Reading a nanobody interface on the SurA PpiC domain

The target is the PpiC domain of SurA from Albidiferax ferrireducens, a chaperone of a family that escorts outer membrane proteins through the periplasm. Its site combines a hydrophobic surface with loops that offer exposed backbone and charged side chains. The binder is a nanobody of 116 residues.

Target sequence: VTQSRARHILLRVSPQLTESAARDKLNEFKKRVAAGQADFAALARDHSQDGSAAQGGDLGWANPGMFVPEFEAVMNSLTPGQISEPLVSRFGVHLIQLME

Starting nanobody: QVQLQESGGGLVQAGGSLRLSCVASGRTEILARMVWFRQAPGKERKFVAAIEDGRTSYAESVKGRFTISRDNAKNTVHLQMNSLKPEDTAVYYCHSIDDSGVMHYWGKGTQVTVSS

Backbone model:
Amino acid sequence: VTQSRARHILLRVSPQLTESAARDKLNEFKKRVAAGQADFAALARDHSQDGSAAQGGDLGWANPGMFVPEFEAVMNSLTPGQISEPLVSRFGVHLIQLME
Amino acid sequence: QVQLQESGGGLVQAGGSLRLSCVASGRTEILARMVWFRQAPGKERKFVAAIEDGRTSYAESVKGRFTISRDNAKNTVHLQMNSLKPEDTAVYYCHSIDDSGVMHYWGKGTQVTVSS
């Protein structure tokens, strides 16, 4: 596989939102999306705290090495369509979906 | 997307100075953190200096000798390298992470060679 496409929702950790609370919120989003009760892109528009929010969390197509290693490792463990467990980074907590 | 291009490398004698530049093009408004790395022959790529929101950090081996700065108007990051040593010989790479925290970009590198 030479290219991957992923989207994500980022919740930044702050005094207002702890790491554990961010994980819980992202797990709730994951359950709703898996149940067909929410749209990942809409949740990203409403909740993601980075510039991809306007594009439904879409990070676009990327060659190997274009994602930071910890994100790439999680993405590589997914099958297309699958949503990850929440991933902690220096920016906060991410929910990742592999698109293709 | 984003492209990074380094310049300013070259051959210099020990004790000399060089000023590296990294020009960003494309969707540069999303770039959050700019970093210089270097890779000596046969070695792993190593952190040199970073700038994010006006805050700077340096590897211990270069602290006091190198200065990172950013010119947002020109989408350019500079590395002023003073008191150069042969151990500073490496290809220097510009690196950036965007505001997602998960996408990063590399330049093609510029060779710095410090002769004794």

Residues are numbered sequentially along each chain, not by an antibody scheme. The structures and binding effects described here are all computed, so treat them as plausible estimates rather than measurements.

At the start, the nanobody works mostly through CDR3, its third binding loop. Its I97 rests on target F91, V102 on target L59, V68 and F71, and M103 on target M66 and F67. Binder V102 and H104 hydrogen bond to the target backbone between G65 and V68, while D99 bonds to target R12 and G51. Target R90 forms a salt bridge with E52 in CDR2 and lies near R33 in CDR1. Each candidate is compared with the parent sequence, meaning the best design so far.

The first candidate, G101L/V102Y in CDR3, gives a large predicted loss. In the parent, G101 only grazes target V68 and F91, and V102 sits among hydrophobic side chains. The variant cannot be placed reliably on the target, so its contacts are unknown. Crowding by either larger residue is a reasonable guess.

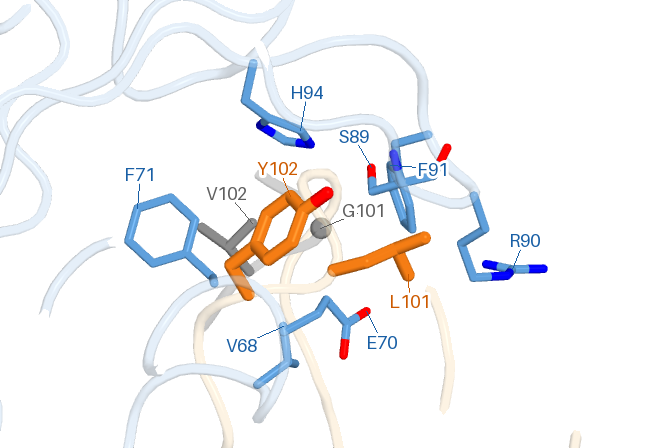
G101L/V102Y is laid onto the parent's pose near target V68, F71 and F91, with old side chains gray, new ones orange and target residues blue. Only one of the repeated predictions is pictured each time, with dashes for its possible hydrogen bonds; some don't hold up in repeat predictions, and the text doesn't count them.

With M103W/H104Q, also in CDR3, predicted affinity increases. W103 keeps the methionine's contacts with target M66 and F67 and reaches L59 and A62 as well. Q104 preserves the histidine's hydrogen bonds to the target backbone, though it no longer lies against M66. Nearby, binder I97 picks up target V68, V102 trades target L59 and V68 for F67, and D99 loses its bond to target G51. The broad indole ring probably covers more hydrophobic surface, but the two changes are not tested separately. Both enter the parent sequence.

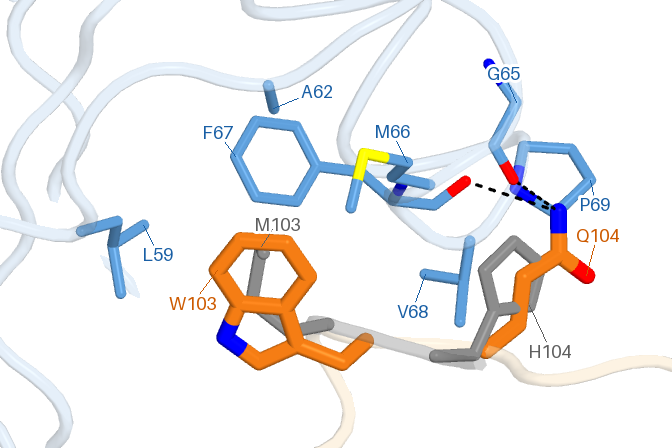
M103W/H104Q is shown with target L59, A62 and the stretch from G65 to P69.

R33A, in CDR1, is computed to be favorable. The arginine lies against target R90, putting positive charges side by side, whereas alanine hardly reaches it. Relief of that repulsion is the likely explanation. In CDR3, S100 also gains a hydrogen bond to target D50, and V102 regains target L59. Removing a contact can evidently help, and R33A is carried forward.

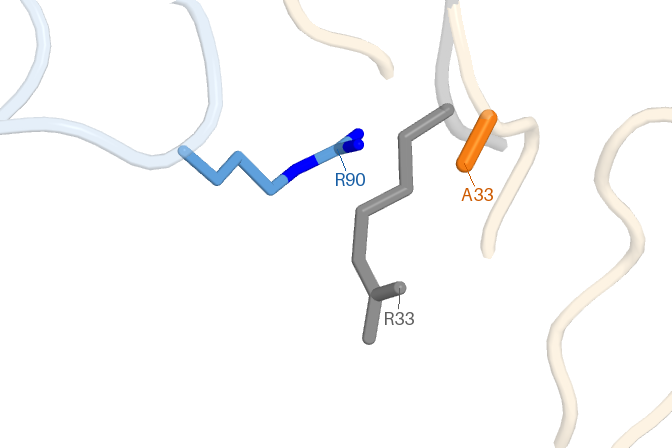
R33A is shown beside target R90.

A32F/V102T/W103L ranks far worse than the parent. F32, in CDR1, meets target F91 as alanine does, and T102 keeps the valine's contacts while bringing a hydroxyl into hydrophobic surroundings. L103 holds target M66 and F67 but gives up L59 and A62, and binder S100 loses its bond to target D50. Reduced coverage and a poorly accommodated polar group could both contribute.

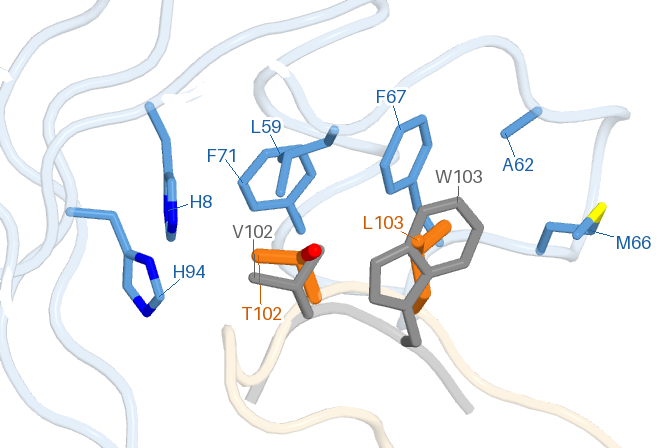
V102T and W103L are shown among target L59, A62, M66, F67 and F71.

The single CDR2 change E52D makes predicted affinity decrease sharply. Aspartate keeps the charge but is one methylene shorter, and the salt bridge to target R90 disappears. So does the hydrogen bond from binder S100 to target D50. Shorter reach plausibly explains the missing bridge, although the penalty may reflect the disturbance in CDR3 as well.

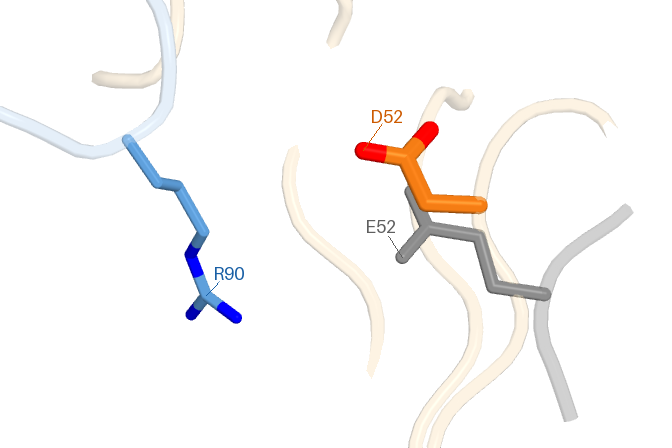
E52D is shown with target R90.

G101W/W103F underperforms in silico. Where glycine makes only glancing contact, W101 spreads over target V68, E70, L87, S89, F91 and H94. F103 retains target L59, M66 and F67 but misses A62. Binder S100 gains a bond to target R12 and stops resting against D50. The smaller ring at 103 or the loss of glycine's flexibility may outweigh the added surface: a wider footprint need not make a better design.

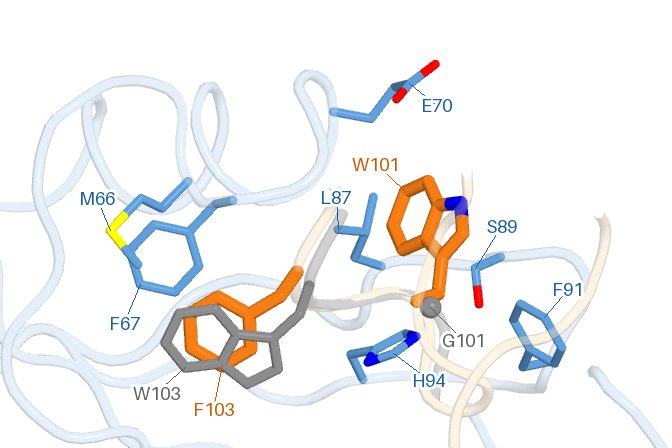
G101W/W103F is shown with target M66, F67, E70, L87, F91 and H94.

The candidate E52Y/D99Y/S100F is computed to be strongly unfavorable. It removes the carboxylate that pairs with target R90 and the serine hydroxyl beside target D50, and it puts an aromatic ring at the position that bonds to target R12. No dependable bound structure emerges. Presumably this much bulk suits the charged edge of the site poorly.

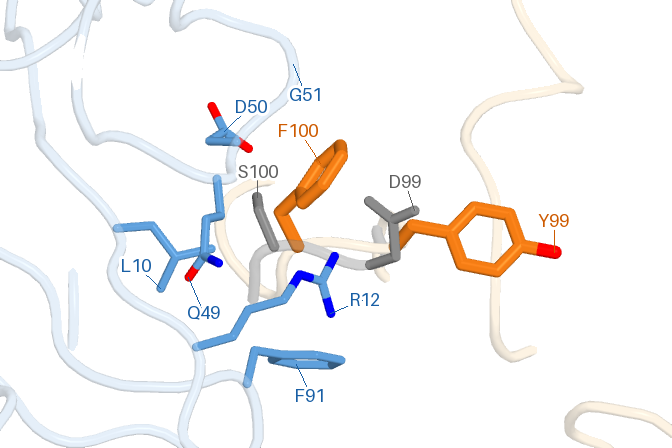
D99Y and S100F are shown near target L10, R12, D50 and F91.

I97R/G101D/V102F brings a large predicted loss. In the parent, I97 touches target V68 and F91, and V102 fits against target L59, F67 and F71. The variant's placement is uncertain, so we can only infer that charges beside this hydrophobic surface, a ring in the valine's space, or both are hard to accommodate.

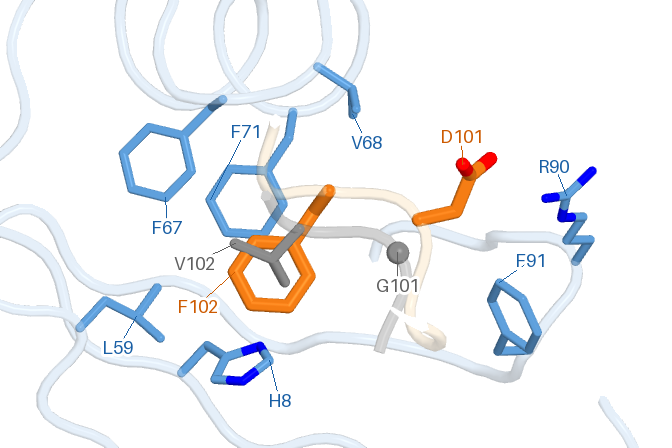
G101D and V102F are shown with target L59, F67, V68, F71 and F91.

With D99K/Q104G, predicted affinity decreases steeply, and the complex is too uncertain to read. The parent's D99 bonds to target R12 through backbone, which lysine could in principle also do. Glycine at 104, however, removes a side chain that hydrogen bonds to target G65 and F67, and it may loosen the loop. That makes Q104G the likelier cause, though it is not isolated.

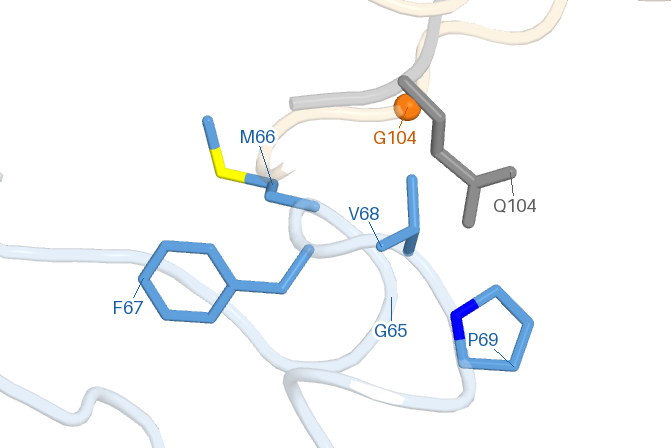
Q104G is shown along target G65, M66, F67, V68 and P69.

E52D/D99N ranks about level with the parent sequence, which is retained. The salt bridge to target R90 is again absent, yet N99 keeps the backbone bond to target R12, and binder S100 now bonds to R12 while holding on to D50. Set against E52D alone, D99N appears to compensate, perhaps by removing a negative charge near target D50. The cost of a change can depend on the rest of the sequence.

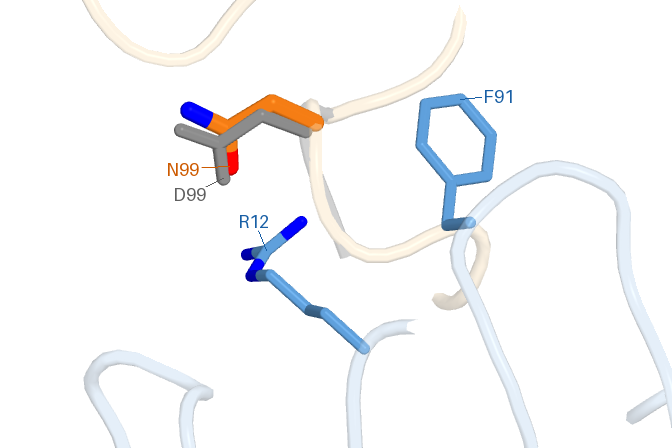
D99N is shown with target R12 and F91.

A32E, in CDR1, underperforms badly in silico. Glutamate still contacts target F91, and binder W103 gains a hydrogen bond to the backbone of target L59, but S100 loses its bond to target D50. A carboxylate is costly to strip of water, and an aromatic neighbor offers little in return, which may explain why alanine fares better.

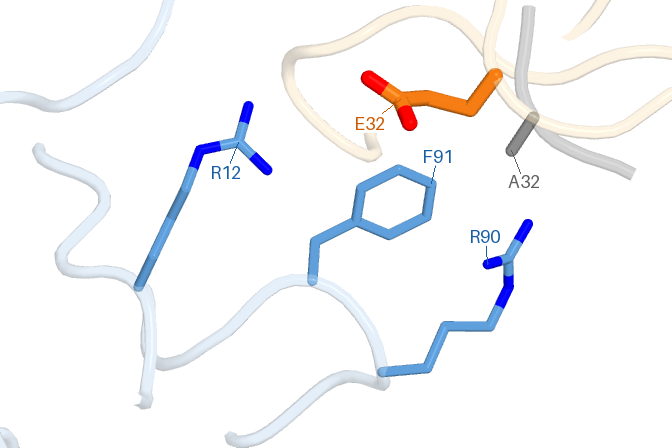
A32E is shown near target R12, R90 and F91.

E52Y/I97Y/G101L ranks far below the parent. It takes away the acidic partner of target R90 and enlarges both of the CDR3 residues lying by target V68 and F91. The prediction settles on no trustworthy arrangement, so contacts cannot tell us whether lost charge pairing or crowding matters more.

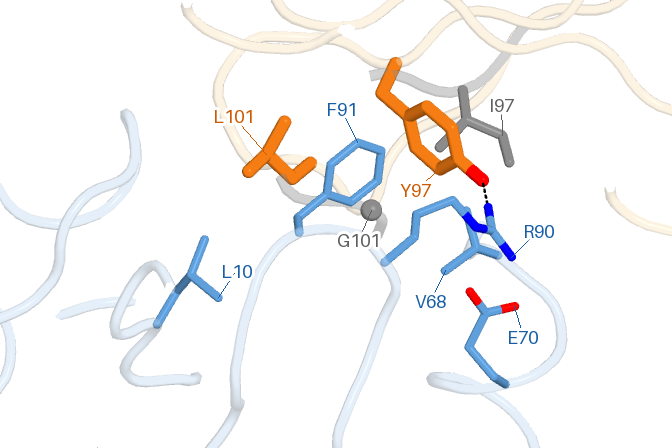
I97Y and G101L are shown with target V68, E70, R90 and F91.

D53G/I97T/D99K yields a predicted gain. Position 53, in CDR2, has no consistent contact with the target before or after. T97 keeps target V68 but lets go of F91, K99 keeps the backbone bond to target R12, and binder S100 adds its own bond to R12. Replacing the acid at 99 may suit the neighborhood of target D50, as D99N suggests, but no single change can claim the credit. The result also strengthens the suspicion that Q104G drives the loss in D99K/Q104G. All three changes join the parent sequence.

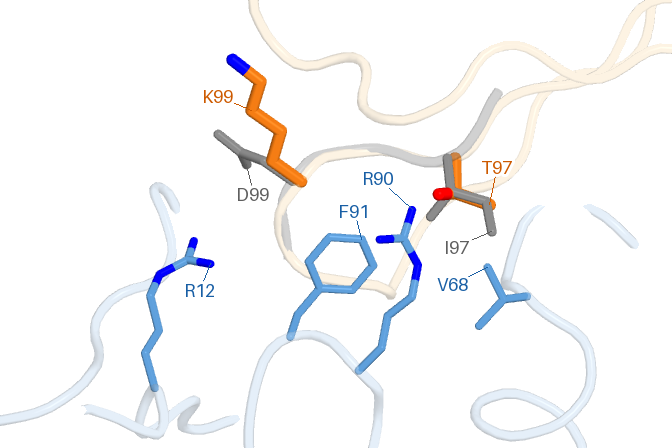
I97T and D99K are shown with target R12, V68, R90 and F91.

G54E leaves predicted affinity essentially unchanged. Neither glycine nor glutamate at this CDR2 position makes lasting contact with the target, so the new charge probably faces solvent. The change is not kept.

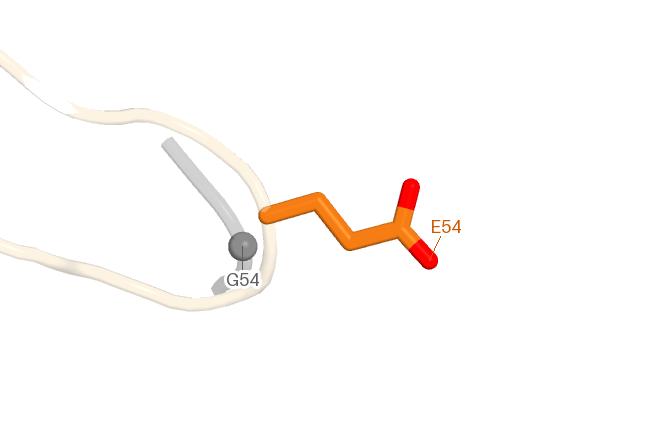
G54E is shown with no target residue close enough to draw.

S100L, in CDR3, is computed to be highly unfavorable. The parent's serine nestles against target D50 and hydrogen bonds to both D50 and R12. Leucine is larger and has no hydroxyl, and with it the nanobody has no well-defined position on the target. Because this change stands alone, it is good evidence that the predictions prefer a small polar residue here.

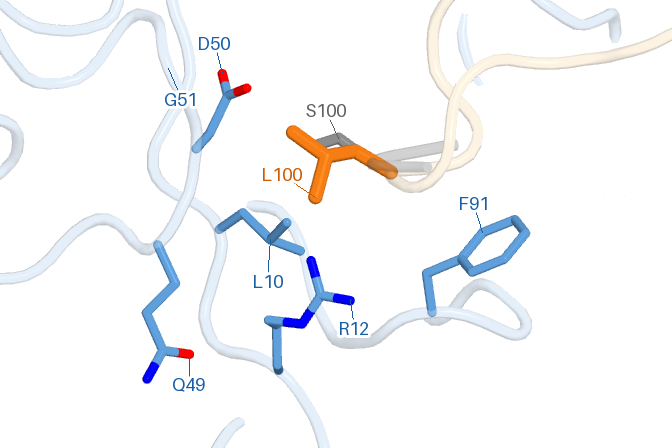
S100L is shown near target L10, R12, Q49 and D50.

K99F/V102M/W103E produces a large predicted loss, with no reliable structure to inspect. It replaces the compact valine by target L59, F67 and F71 with a longer chain, and the indole over target L59, A62, M66 and F67 with an acid. Charge on that hydrophobic surface is an obvious suspect, though M102 or the ring at 99, near target R12, may contribute.

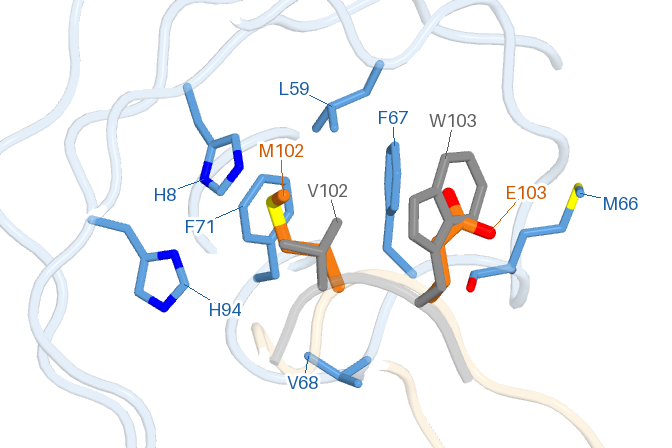
V102M and W103E are laid onto the parent's pose beside target L59, M66, F67 and F71.

R55I is about neutral in silico. Neither residue at this CDR2 position engages the target steadily, which probably explains why swapping a charge for a hydrophobic group matters so little. The parent sequence stands.

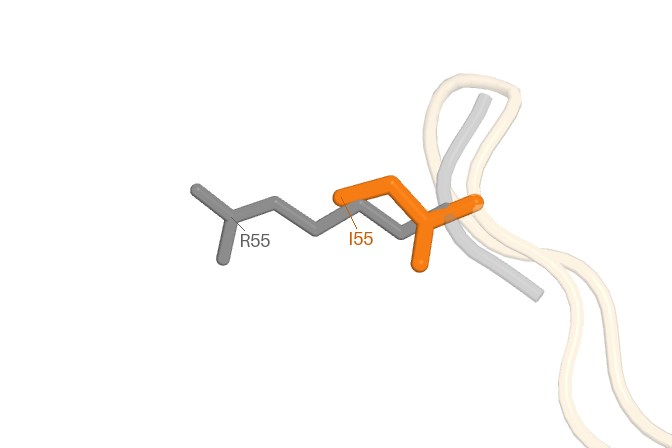
R55I is shown with no target residue near enough to appear.

The best design overall carries R33A/D53G/I97T/D99K/M103W/H104Q. It ranks far better than the starting nanobody in silico, and its interface is predicted with moderate confidence.

Final sequence: QVQLQESGGGLVQAGGSLRLSCVASGRTEILAAMVWFRQAPGKERKFVAAIEGGRTSYAESVKGRFTISRDNAKNTVHLQMNSLKPEDTAVYYCHSTDKSGVWQYWGKGTQVTVSS

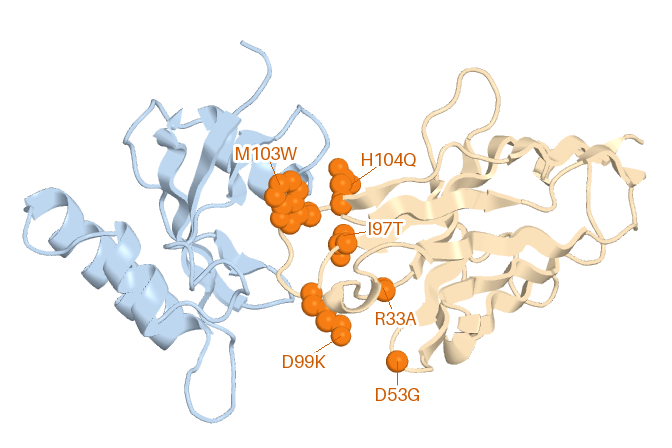
The whole final complex is shown with the target pale blue, the binder pale orange and the side chains that differ from the start as orange spheres.

Against this target, the predictions favor a CDR3 whose positions 102 to 104 cover the hydrophobic surface and hydrogen bond to the backbone beside it. That means a compact valine at 102 against target L59, F67 and F71, a broad tryptophan at 103 extending to target A62, and a side chain such as glutamine at 104 that bonds to target G65 and F67. At the charged edge, they favor serine at 100 by target R12 and D50, and probably a nonacidic polar residue such as lysine or asparagine at 99. Near target R90 and F91, alanine suits binder positions 32 and 33, and glutamate at 52 supplies a salt bridge whose loss can be offset. Threonine or isoleucine fits at 97 and glycine at 101, while 54 and 55 appear tolerant.

The predictions argue against arginine at 33, glutamate at 32, leucine at 100, and shortening E52 on its own. Less directly, since the evidence comes from combined changes, they also disfavor bulky residues at 97, 101 and 102, a smaller or charged residue in place of W103, and glycine at 104.